Our target is a NIPSNAP domain-containing protein from Tumebacillus.

Here is its sequence: MAVRGFFEYRIEDGKREDYIQLIAKLRAKRTQAGLENYSVSESIDQKNLVVETFLAPSMEEYRDVEAKLLKDPETVELLQTLDTYIVGGLARKRSGFLPN

And here is the starting nanobody, numbered sequentially along its chain: ELQLVESGGGLVQAGGSLTVSCAASGRDFITYTMGWSRQAPGKERELVAGIDVFGKAKYADSVKGRFTISRDNAKNTLYLQMNSLKPEDTAMYYCAAGEGGGFSSLSDPDFAYWGQGTQVTVSG

The predicted pose of the binder on its target:
């Protein structure tokens, strides 16, 4: 079953421009690894709140994409840098998966 | 559907060392946050070490400096090296894994998969 995934987090004050450059690179990596319709949206009414959305063919395929990305040193470096841009780090990133 | 099996427990004298291992079977081990918990008779279960997908470790104060958690993603194996063991380290040691999400603290683990445990007994 196809899934629509999301990630939600807040960007640290003062990191917005750095985040924009970083997320463009991470988007390229995630799209190349198989996530479709990847987008990044900033909340209209909550400062620095960001939602990433994407499609995957299944939960299993999504996990395979994640495993592939974690084997790529460049992607790992991007994620570790992202950790420093998010309020509370990647541990505070929320995620969910919905039927598509 | 990750399955976890611990091994390497046993009897060791105080001041000694022991390594326990956790073999994982299932897909995509690399994507799991992993941890070691322990429970002594009559006590609550305590998470003593955790390691995230990047290999960053956190430790309970009671074991910090003495225990080292590590993971081998090629072998789907989690390790806990225990040095300078004390009688109060005597417990059943459990391997645990969490899907997705972060690893914010040892006091707030959301681990969904658990092994059956391996007994570590420290005498003397």
């Amino acid at each position: 079953m196809a899934v629509r995934g999301f990630f939600e987090y807040r960007i640290e004050d003062g990191k917005r421009e750095d985040y924009i450059q970083l997320i463009a690179k991470l988007r390229a990596k995630r799209t190349q690894a198989g996530l479709e319709n990847y987008s990044v949206s900033e909340s209209i009414d909550q400062k620095n709140l960001v939602v990433e959305t994407f499609l995957a063919p299944s939960m299993e395929e999504y996990r395979d994409v994640e495993a592939k990305l974690l084997k790529d040193p460049e992607t790992v470096e991007l994620l570790q840098t992202l950790d420093t841009y998010i309020v509370g780090g990647l541990a505070r990133k929320r995620s969910g998966f919905l039927p598509n | 559907e990750l399955q976890l099996v611990e091994s390497g427990g046993g009897l060791v004298q105080a001041g000694g060392s022991l390594t326990v291992s956790c073999a994982a079977s299932g897909r995509d081990f690399i994507t799991y946050t992993m941890g070691w918990s322990r429970q002594a008779p009559g006590k609550e279960r305590e998470l003593v070490a955790g390691i995230d997908v990047f290999g960053k470790a956190k430790y309970a104060d009671s074991v910090k400096g003495r225990f080292t958690i590590s993971r081998d993603n090629a072998k789907n194996t989690l390790y806990l090296q225990m040095n300078s063991l004390k009688p109060e380290d005597t417990a059943m040691y459990y391997c645990a894994a969490g899907e997705g999400g972060g690893f914010s603290s040892l006091s707030d683990p959301d681990f969904a998969y658990w092994g059956q445990g391996t007994q570590v007994t420290v005498s003397g």

Every structure and outcome that follows is a computed prediction, untested by experiment.

## Mutant 1: D28S+G102M

We check D28S+G102M in silico, and it looks like a major downgrade. In the starting binder, Asp28 of CDR1 rests against the target's Arg63 and Ala67, near its like-charged Asp64, while Gly102 of CDR3 has no regular partner. The mutant cannot be placed reliably on the target, so we cannot tell which mutation does the damage.

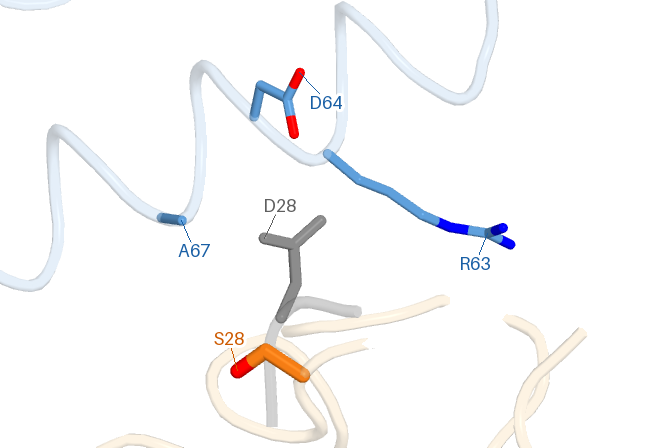
Here is D28S, old side chain gray and new orange, with target Arg63, Asp64 and Ala67 in blue. Only one of the repeated predictions is pictured each time, with dashes for its possible hydrogen bonds; the text counts only contacts that most of the models share.

## Mutant 2: S105G

Against the target, S105G makes for an essentially unchanged binder in the model. Neither serine nor glycine at this CDR3 position stays in touch with the target. The binder's Thr31 picks up target Arg63 without evident benefit, so we keep the starting design.

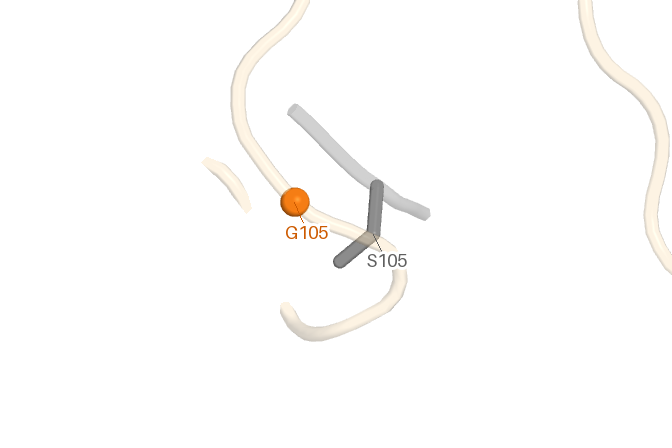
This is S105G, with the old binder overlaid on the new pose and no target residue close enough to draw.

## Mutant 3: G101Y

On this prediction, G101Y would make binding stronger. The CDR3 glycine only grazes target Ser95, whereas tyrosine hydrogen-bonds to target Glu66 and lies against Leu79 and Leu90 there. Its ring probably covers a hydrophobic surface that glycine leaves bare. This becomes the running best.

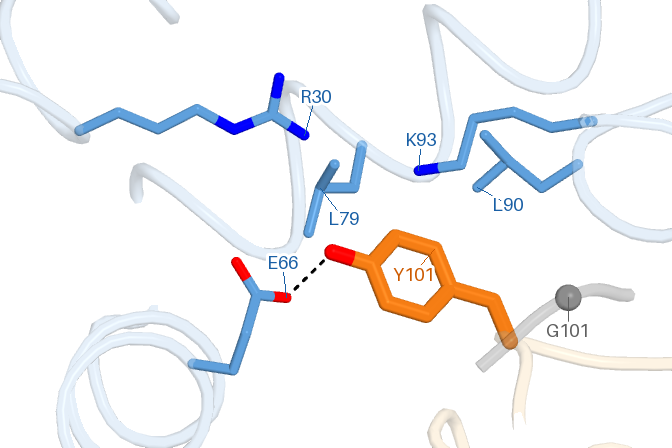
G101Y appears with target Arg30, Glu66, Leu79, Leu90 and Lys93, the old binder overlaid on the new pose.

## Mutant 4: Y101K+Y113F

After Y101K+Y113F, the binder is predicted to hold the target more loosely than the running best does. Lysine at 101 gives up the target's Glu66 and both leucines, and merely brushes its Lys93. Further along CDR3, Phe113 loses tyrosine's faint contact with target Arg63. A charge plausibly suits the leucine patch poorly, though neither mutation is tested alone.

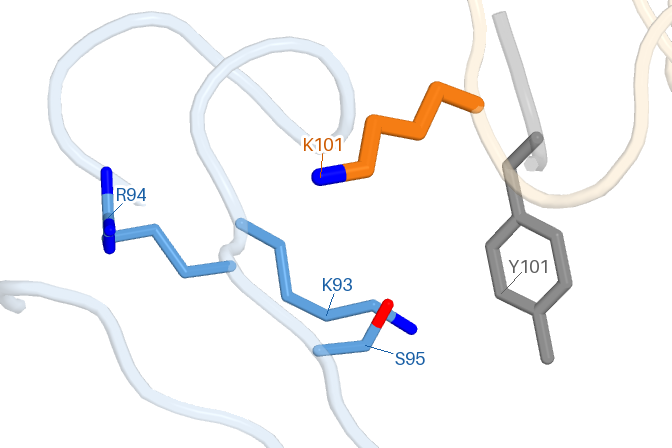
Y101K appears with target Lys93, Arg94 and Ser95, the old binder overlaid on the new pose.

## Mutant 5: I30M

Checked in silico, I30M looks like a downgrade. Ile30 in CDR1 sits against the target's Ala67 and Leu70, and methionine keeps both and adds Lys71. The binder's Asp28 and Tyr32 gain contacts too, so the contacts do not explain the loss.

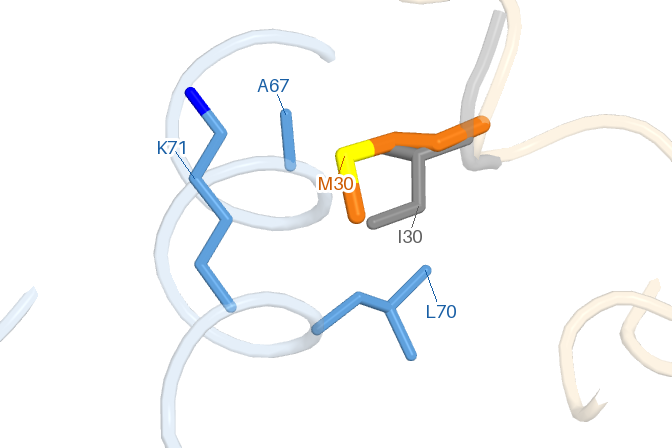
Here is I30M beside target Ala67, Leu70 and Lys71.

## Mutant 6: F103M

F103M makes for a binder of about the same predicted strength. Both side chains at this CDR3 position only skim target Ala91, so the aromatic ring seems to contribute little. The binder's Asp28 lets go of target Ala67 at no apparent cost.

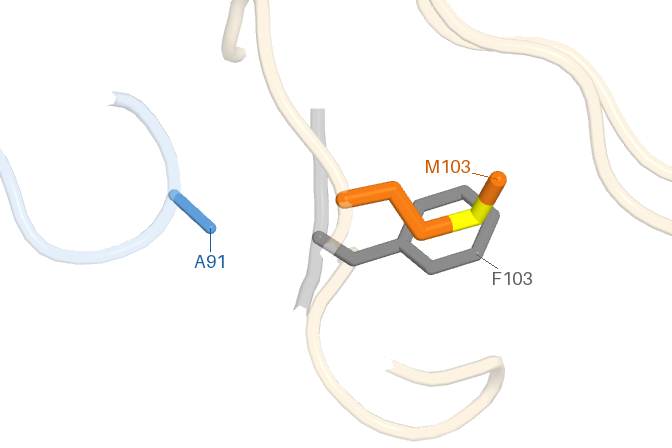
We see F103M with target Ala91.

## Mutant 7: F54N

On this prediction, F54N would make binding far weaker. Phe54 in CDR2 nestles among the target's Val76, Leu79, Gln80 and Leu90, and with asparagine there, no convincing complex emerges. A small polar amide presumably cannot replace a large ring in this mostly hydrophobic patch.

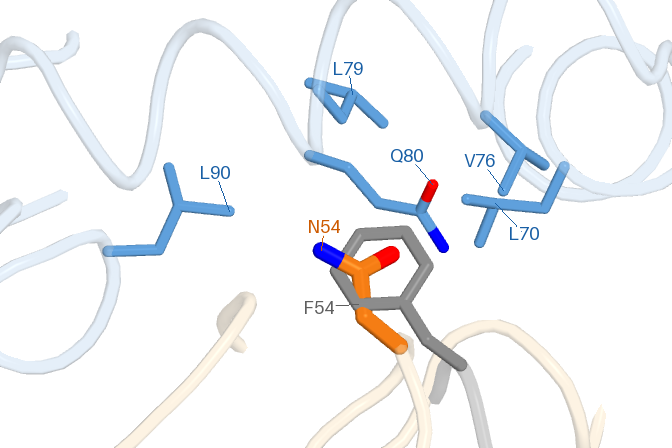
F54N is drawn among target Leu70, Val76, Leu79, Gln80 and Leu90.

## Mutant 8: T31K+Y101W

After T31K+Y101W, the modelled grip is far looser than that of the running best. Before the change, Thr31 in CDR1 fits against the target's Glu66, Ala67 and Leu70, and the binder's Tyr101 bonds to that same glutamate. Both replacements are larger and might crowd the site, but without a trustworthy pose for the mutant, that remains a guess.

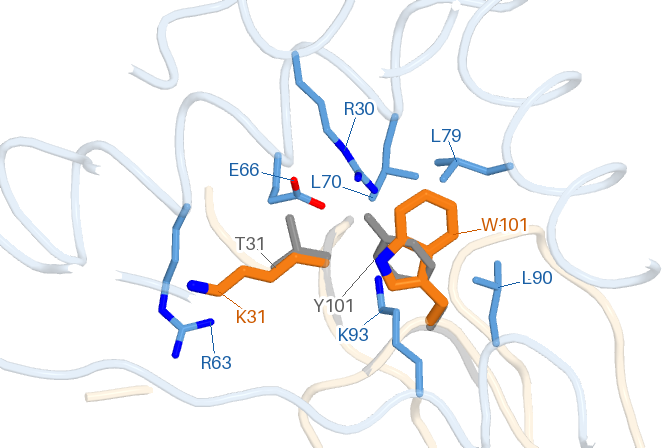
T31K+Y101W is laid onto the earlier pose, with target residues including Arg63, Glu66, Leu70, Leu79 and Leu90.

## Mutant 9: D28T+I30L

In silico, D28T+I30L looks like a wash. In CDR1, Thr28 keeps target Arg63, loses Ala67 and removes the negative charge near Asp64. The binder's Leu30 retains isoleucine's partners and adds target Lys71. Either both mutations are tolerated or their effects cancel.

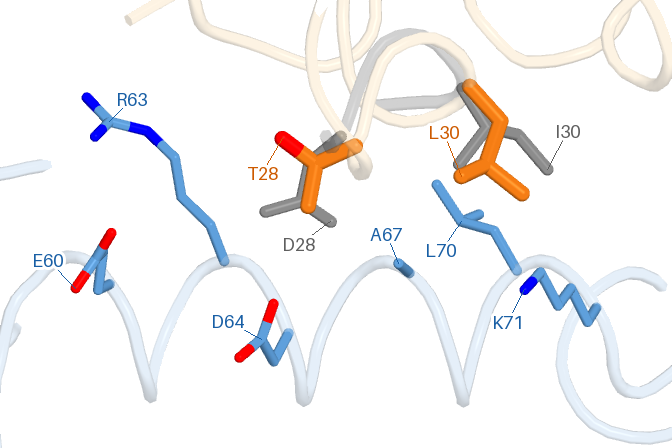
D28T+I30L is shown with target Glu60, Arg63, Asp64, Ala67, Leu70 and Lys71.

## Mutant 10: D28R+S104M

Against the target, D28R+S104M makes for a worse predicted binder. Our new Arg28 loses target Ala67 but trades charge repulsion for salt bridges to target Glu60 and Asp64. In CDR3, Met104 leans on target Arg92, which serine hardly reaches. These mostly attractive changes leave the decline unexplained, so extra salt bridges alone are a poor guide.

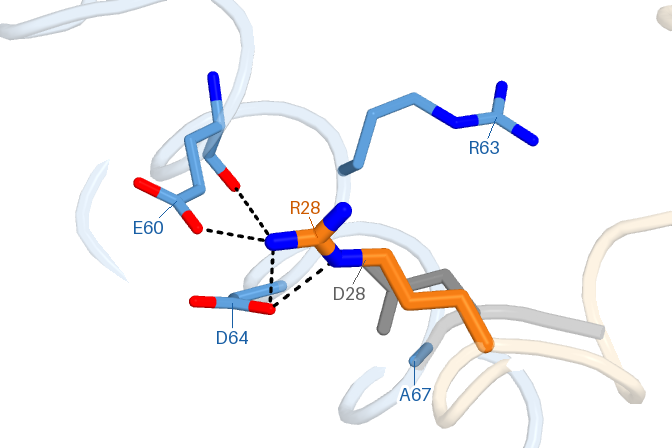
Here is D28R with target Glu60, Arg63, Asp64 and Ala67.

## Mutant 11: D28E+G102T

On this prediction, D28E+G102T would strengthen binding. The binder's Glu28 loses target Ala67 but stays against Arg63 and near Asp64. Its Thr102 settles onto target Leu90 and Ala91, where glycine only grazes the alanine, and its Tyr32 gains a hydrogen bond to target Arg63. The added CDR3 packing may help, but we cannot divide the credit. Both mutations carry forward.

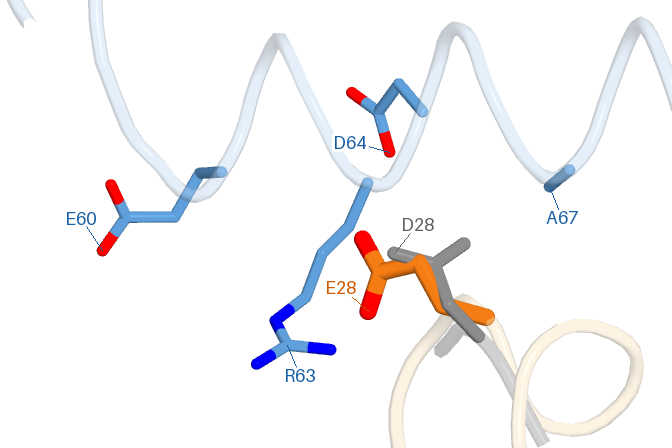
D28E is drawn beside target Glu60, Arg63, Asp64 and Ala67.

## Mutant 12: S104R

After S104R, the binder is expected to hold on about as tightly as the running best does. Serine just brushes target Ala91, while arginine lies along both Ala91 and Arg92. The repulsion between the two arginines may offset that extra contact.

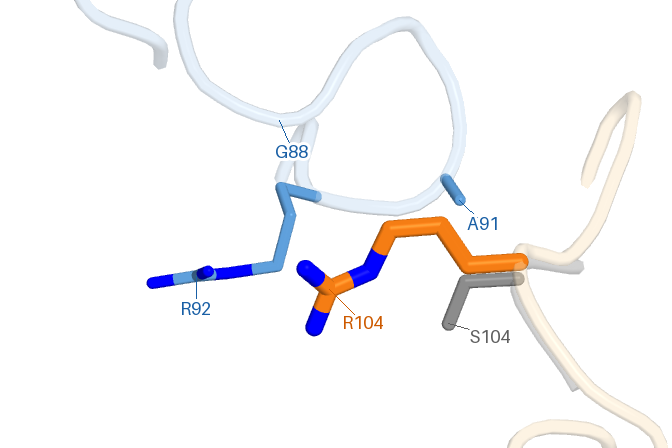
We see S104R with target Gly88, Ala91 and Arg92.

## Mutant 13: V53I+Y101Q

We check V53I+Y101Q in silico, and it looks like a step down. In CDR2, Ile53 touches target Leu70 just as valine does. In the running best, Tyr101 hydrogen-bonds to the target's Arg30 and Glu66 and contacts its Leu70, Leu79, Leu90 and Lys93. Glutamine offers only a hydrogen bond to that lysine. Lost hydrophobic contact is a plausible cause, although we cannot rule out V53I.

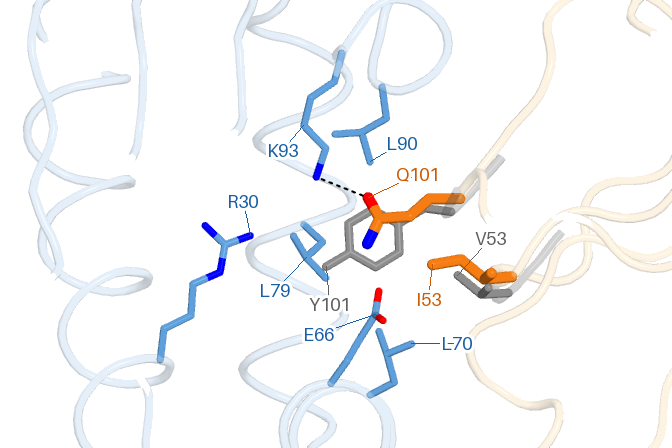
V53I+Y101Q appears with target Arg30, Glu66, Leu70, Leu79, Leu90 and Lys93.

## Mutant 14: Y101I

Y101I makes for a roughly unchanged binder in the model. Isoleucine keeps only target Leu90 and loses tyrosine's hydrogen bonds, which therefore seem dispensable here. CDR1 also shifts, with Glu28 bridging to target Lys71, but the glutamine mutant gains that bridge too. The comparison suggests that hydrophobic character matters at 101. Tyrosine stays.

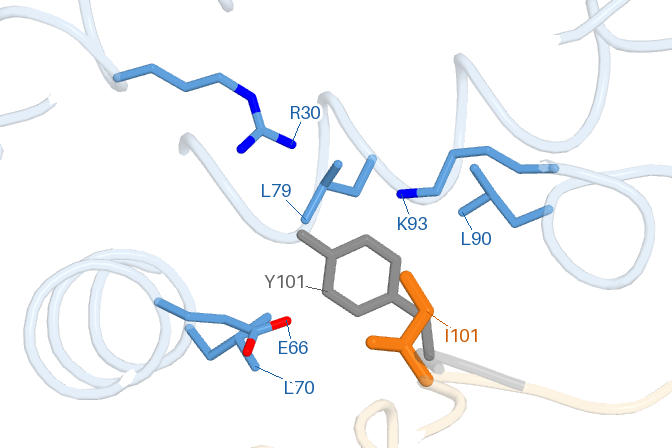
Here is Y101I among target Arg30, Glu66, Leu70, Leu79, Leu90 and Lys93.

## Mutant 15: G100S

On this prediction, G100S would make binding stronger. Neither residue at this CDR3 position engages the target steadily, yet other contacts move. The binder's Glu28 leaves target Arg63 for a salt bridge with Lys71, and its Arg27 meets that arginine despite their like charges. Binder Val53 and Tyr101 release target Leu70 and Leu79, respectively. Serine may act indirectly, by restricting the loop's shape, and it joins the running best.

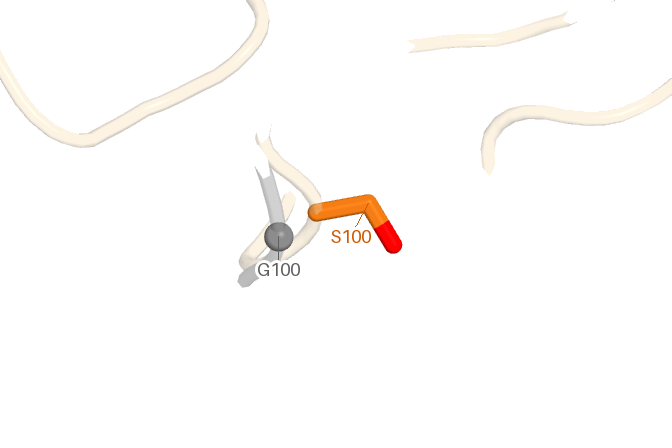
This is G100S, with no target residue near enough to draw.

## Mutant 16: S105G

After S105G on this newer background, the predicted hold is about as tight as that of the running best. Once again, the position has no lasting target partner with either residue, and we keep serine.

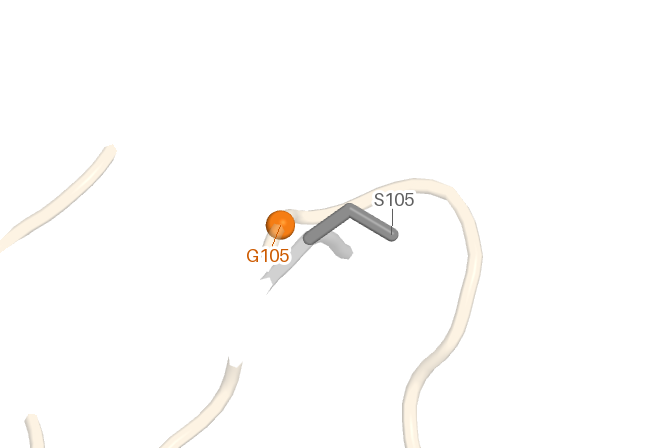
S105G is shown with no target residue in drawing range.

## Mutant 17: T33S+S104R

Checked in silico, T33S+S104R looks like a wash. Position 33 in CDR1 makes no consistent contact before or after. The binder's Arg104 replaces serine's light touch on target Ala91 with a positive charge near Arg92, and this time adds no packing.

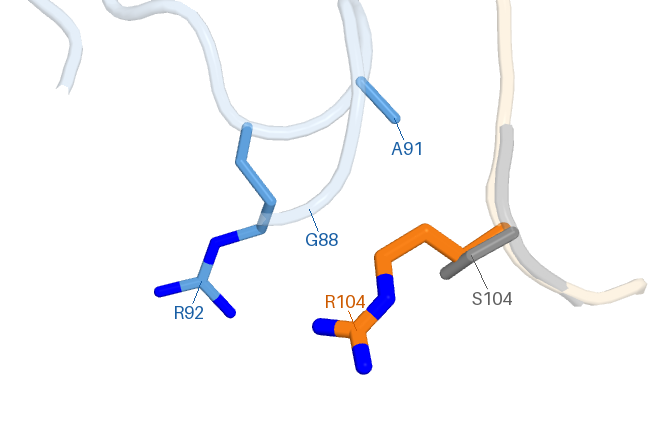
S104R is drawn beside target Gly88, Ala91 and Arg92.

## Mutant 18: K58R+A112S

Against the target, K58R+A112S makes for much the same predicted binder. These are mild substitutions in CDR2 and CDR3, and neither position engages the target before or after, which probably explains the indifference.

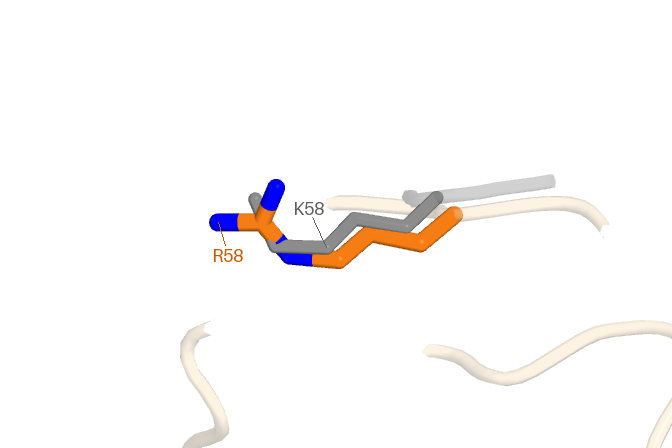
Here is K58R, with no target residue close enough to show.

## Mutant 19: F29I+S104R

On this prediction, F29I+S104R would make binding stronger. Position 29 in CDR1 has no regular target partner with either side chain. The binder's Arg104 lies along target Ala91 and Arg92, despite the like charge, where serine only skims the alanine. Since S104R brings no gain in earlier mutants, Ile29 may help by reshaping CDR1, but it is never tested alone. We keep both.

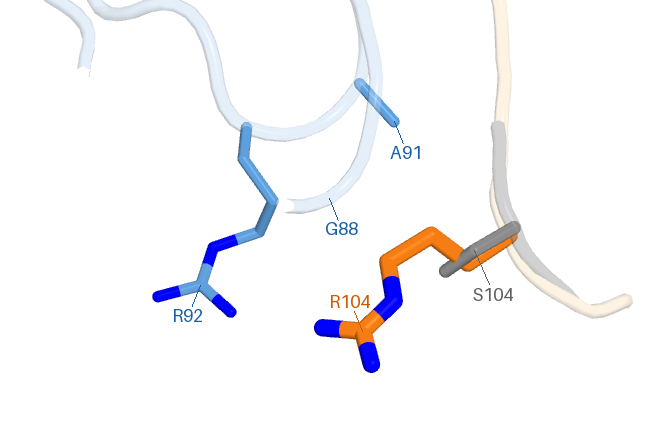
S104R appears with target Gly88, Ala91 and Arg92.

## What this target wants

Our overall best carries D28E+F29I+G100S+G101Y+G102T+S104R. It is predicted to bind far better than the start, with a confidently modelled interface.

Here is its sequence: ELQLVESGGGLVQAGGSLTVSCAASGREIITYTMGWSRQAPGKERELVAGIDVFGKAKYADSVKGRFTISRDNAKNTLYLQMNSLKPEDTAMYYCAAGESYTFRSLSDPDFAYWGQGTQVTVSG

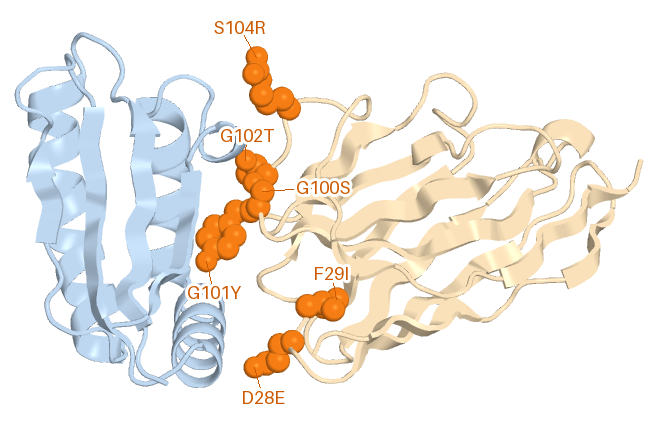
The whole final complex shows the target in pale blue, the binder in pale orange and the changed side chains as orange spheres.

The predictions favor hydrophobic cover for a largely helical site. That means the binder's Phe54 against target Val76, Leu79 and Leu90, and its Ile30 and Thr31 against target Ala67 and Leu70. At binder position 101 they favor tyrosine, reaching target Glu66 and Leu70, though isoleucine does about as well where tried.

Around that core, they favor polar partners: binder Glu28 for target Lys71, binder Tyr32 and Glu99 for target Arg63, and binder Thr102 for the backbone of target Ala91. Within the binder, Ser100 helps without steady contact, and Ile29 and Arg104 help when introduced together.

They argue against asparagine at binder position 54 and methionine at 30. With less certainty, because these come in pairs, they also disfavor lysine or glutamine at 101, the bulkier T31K+Y101W, and serine or arginine at 28, however appealing arginine's salt bridges look.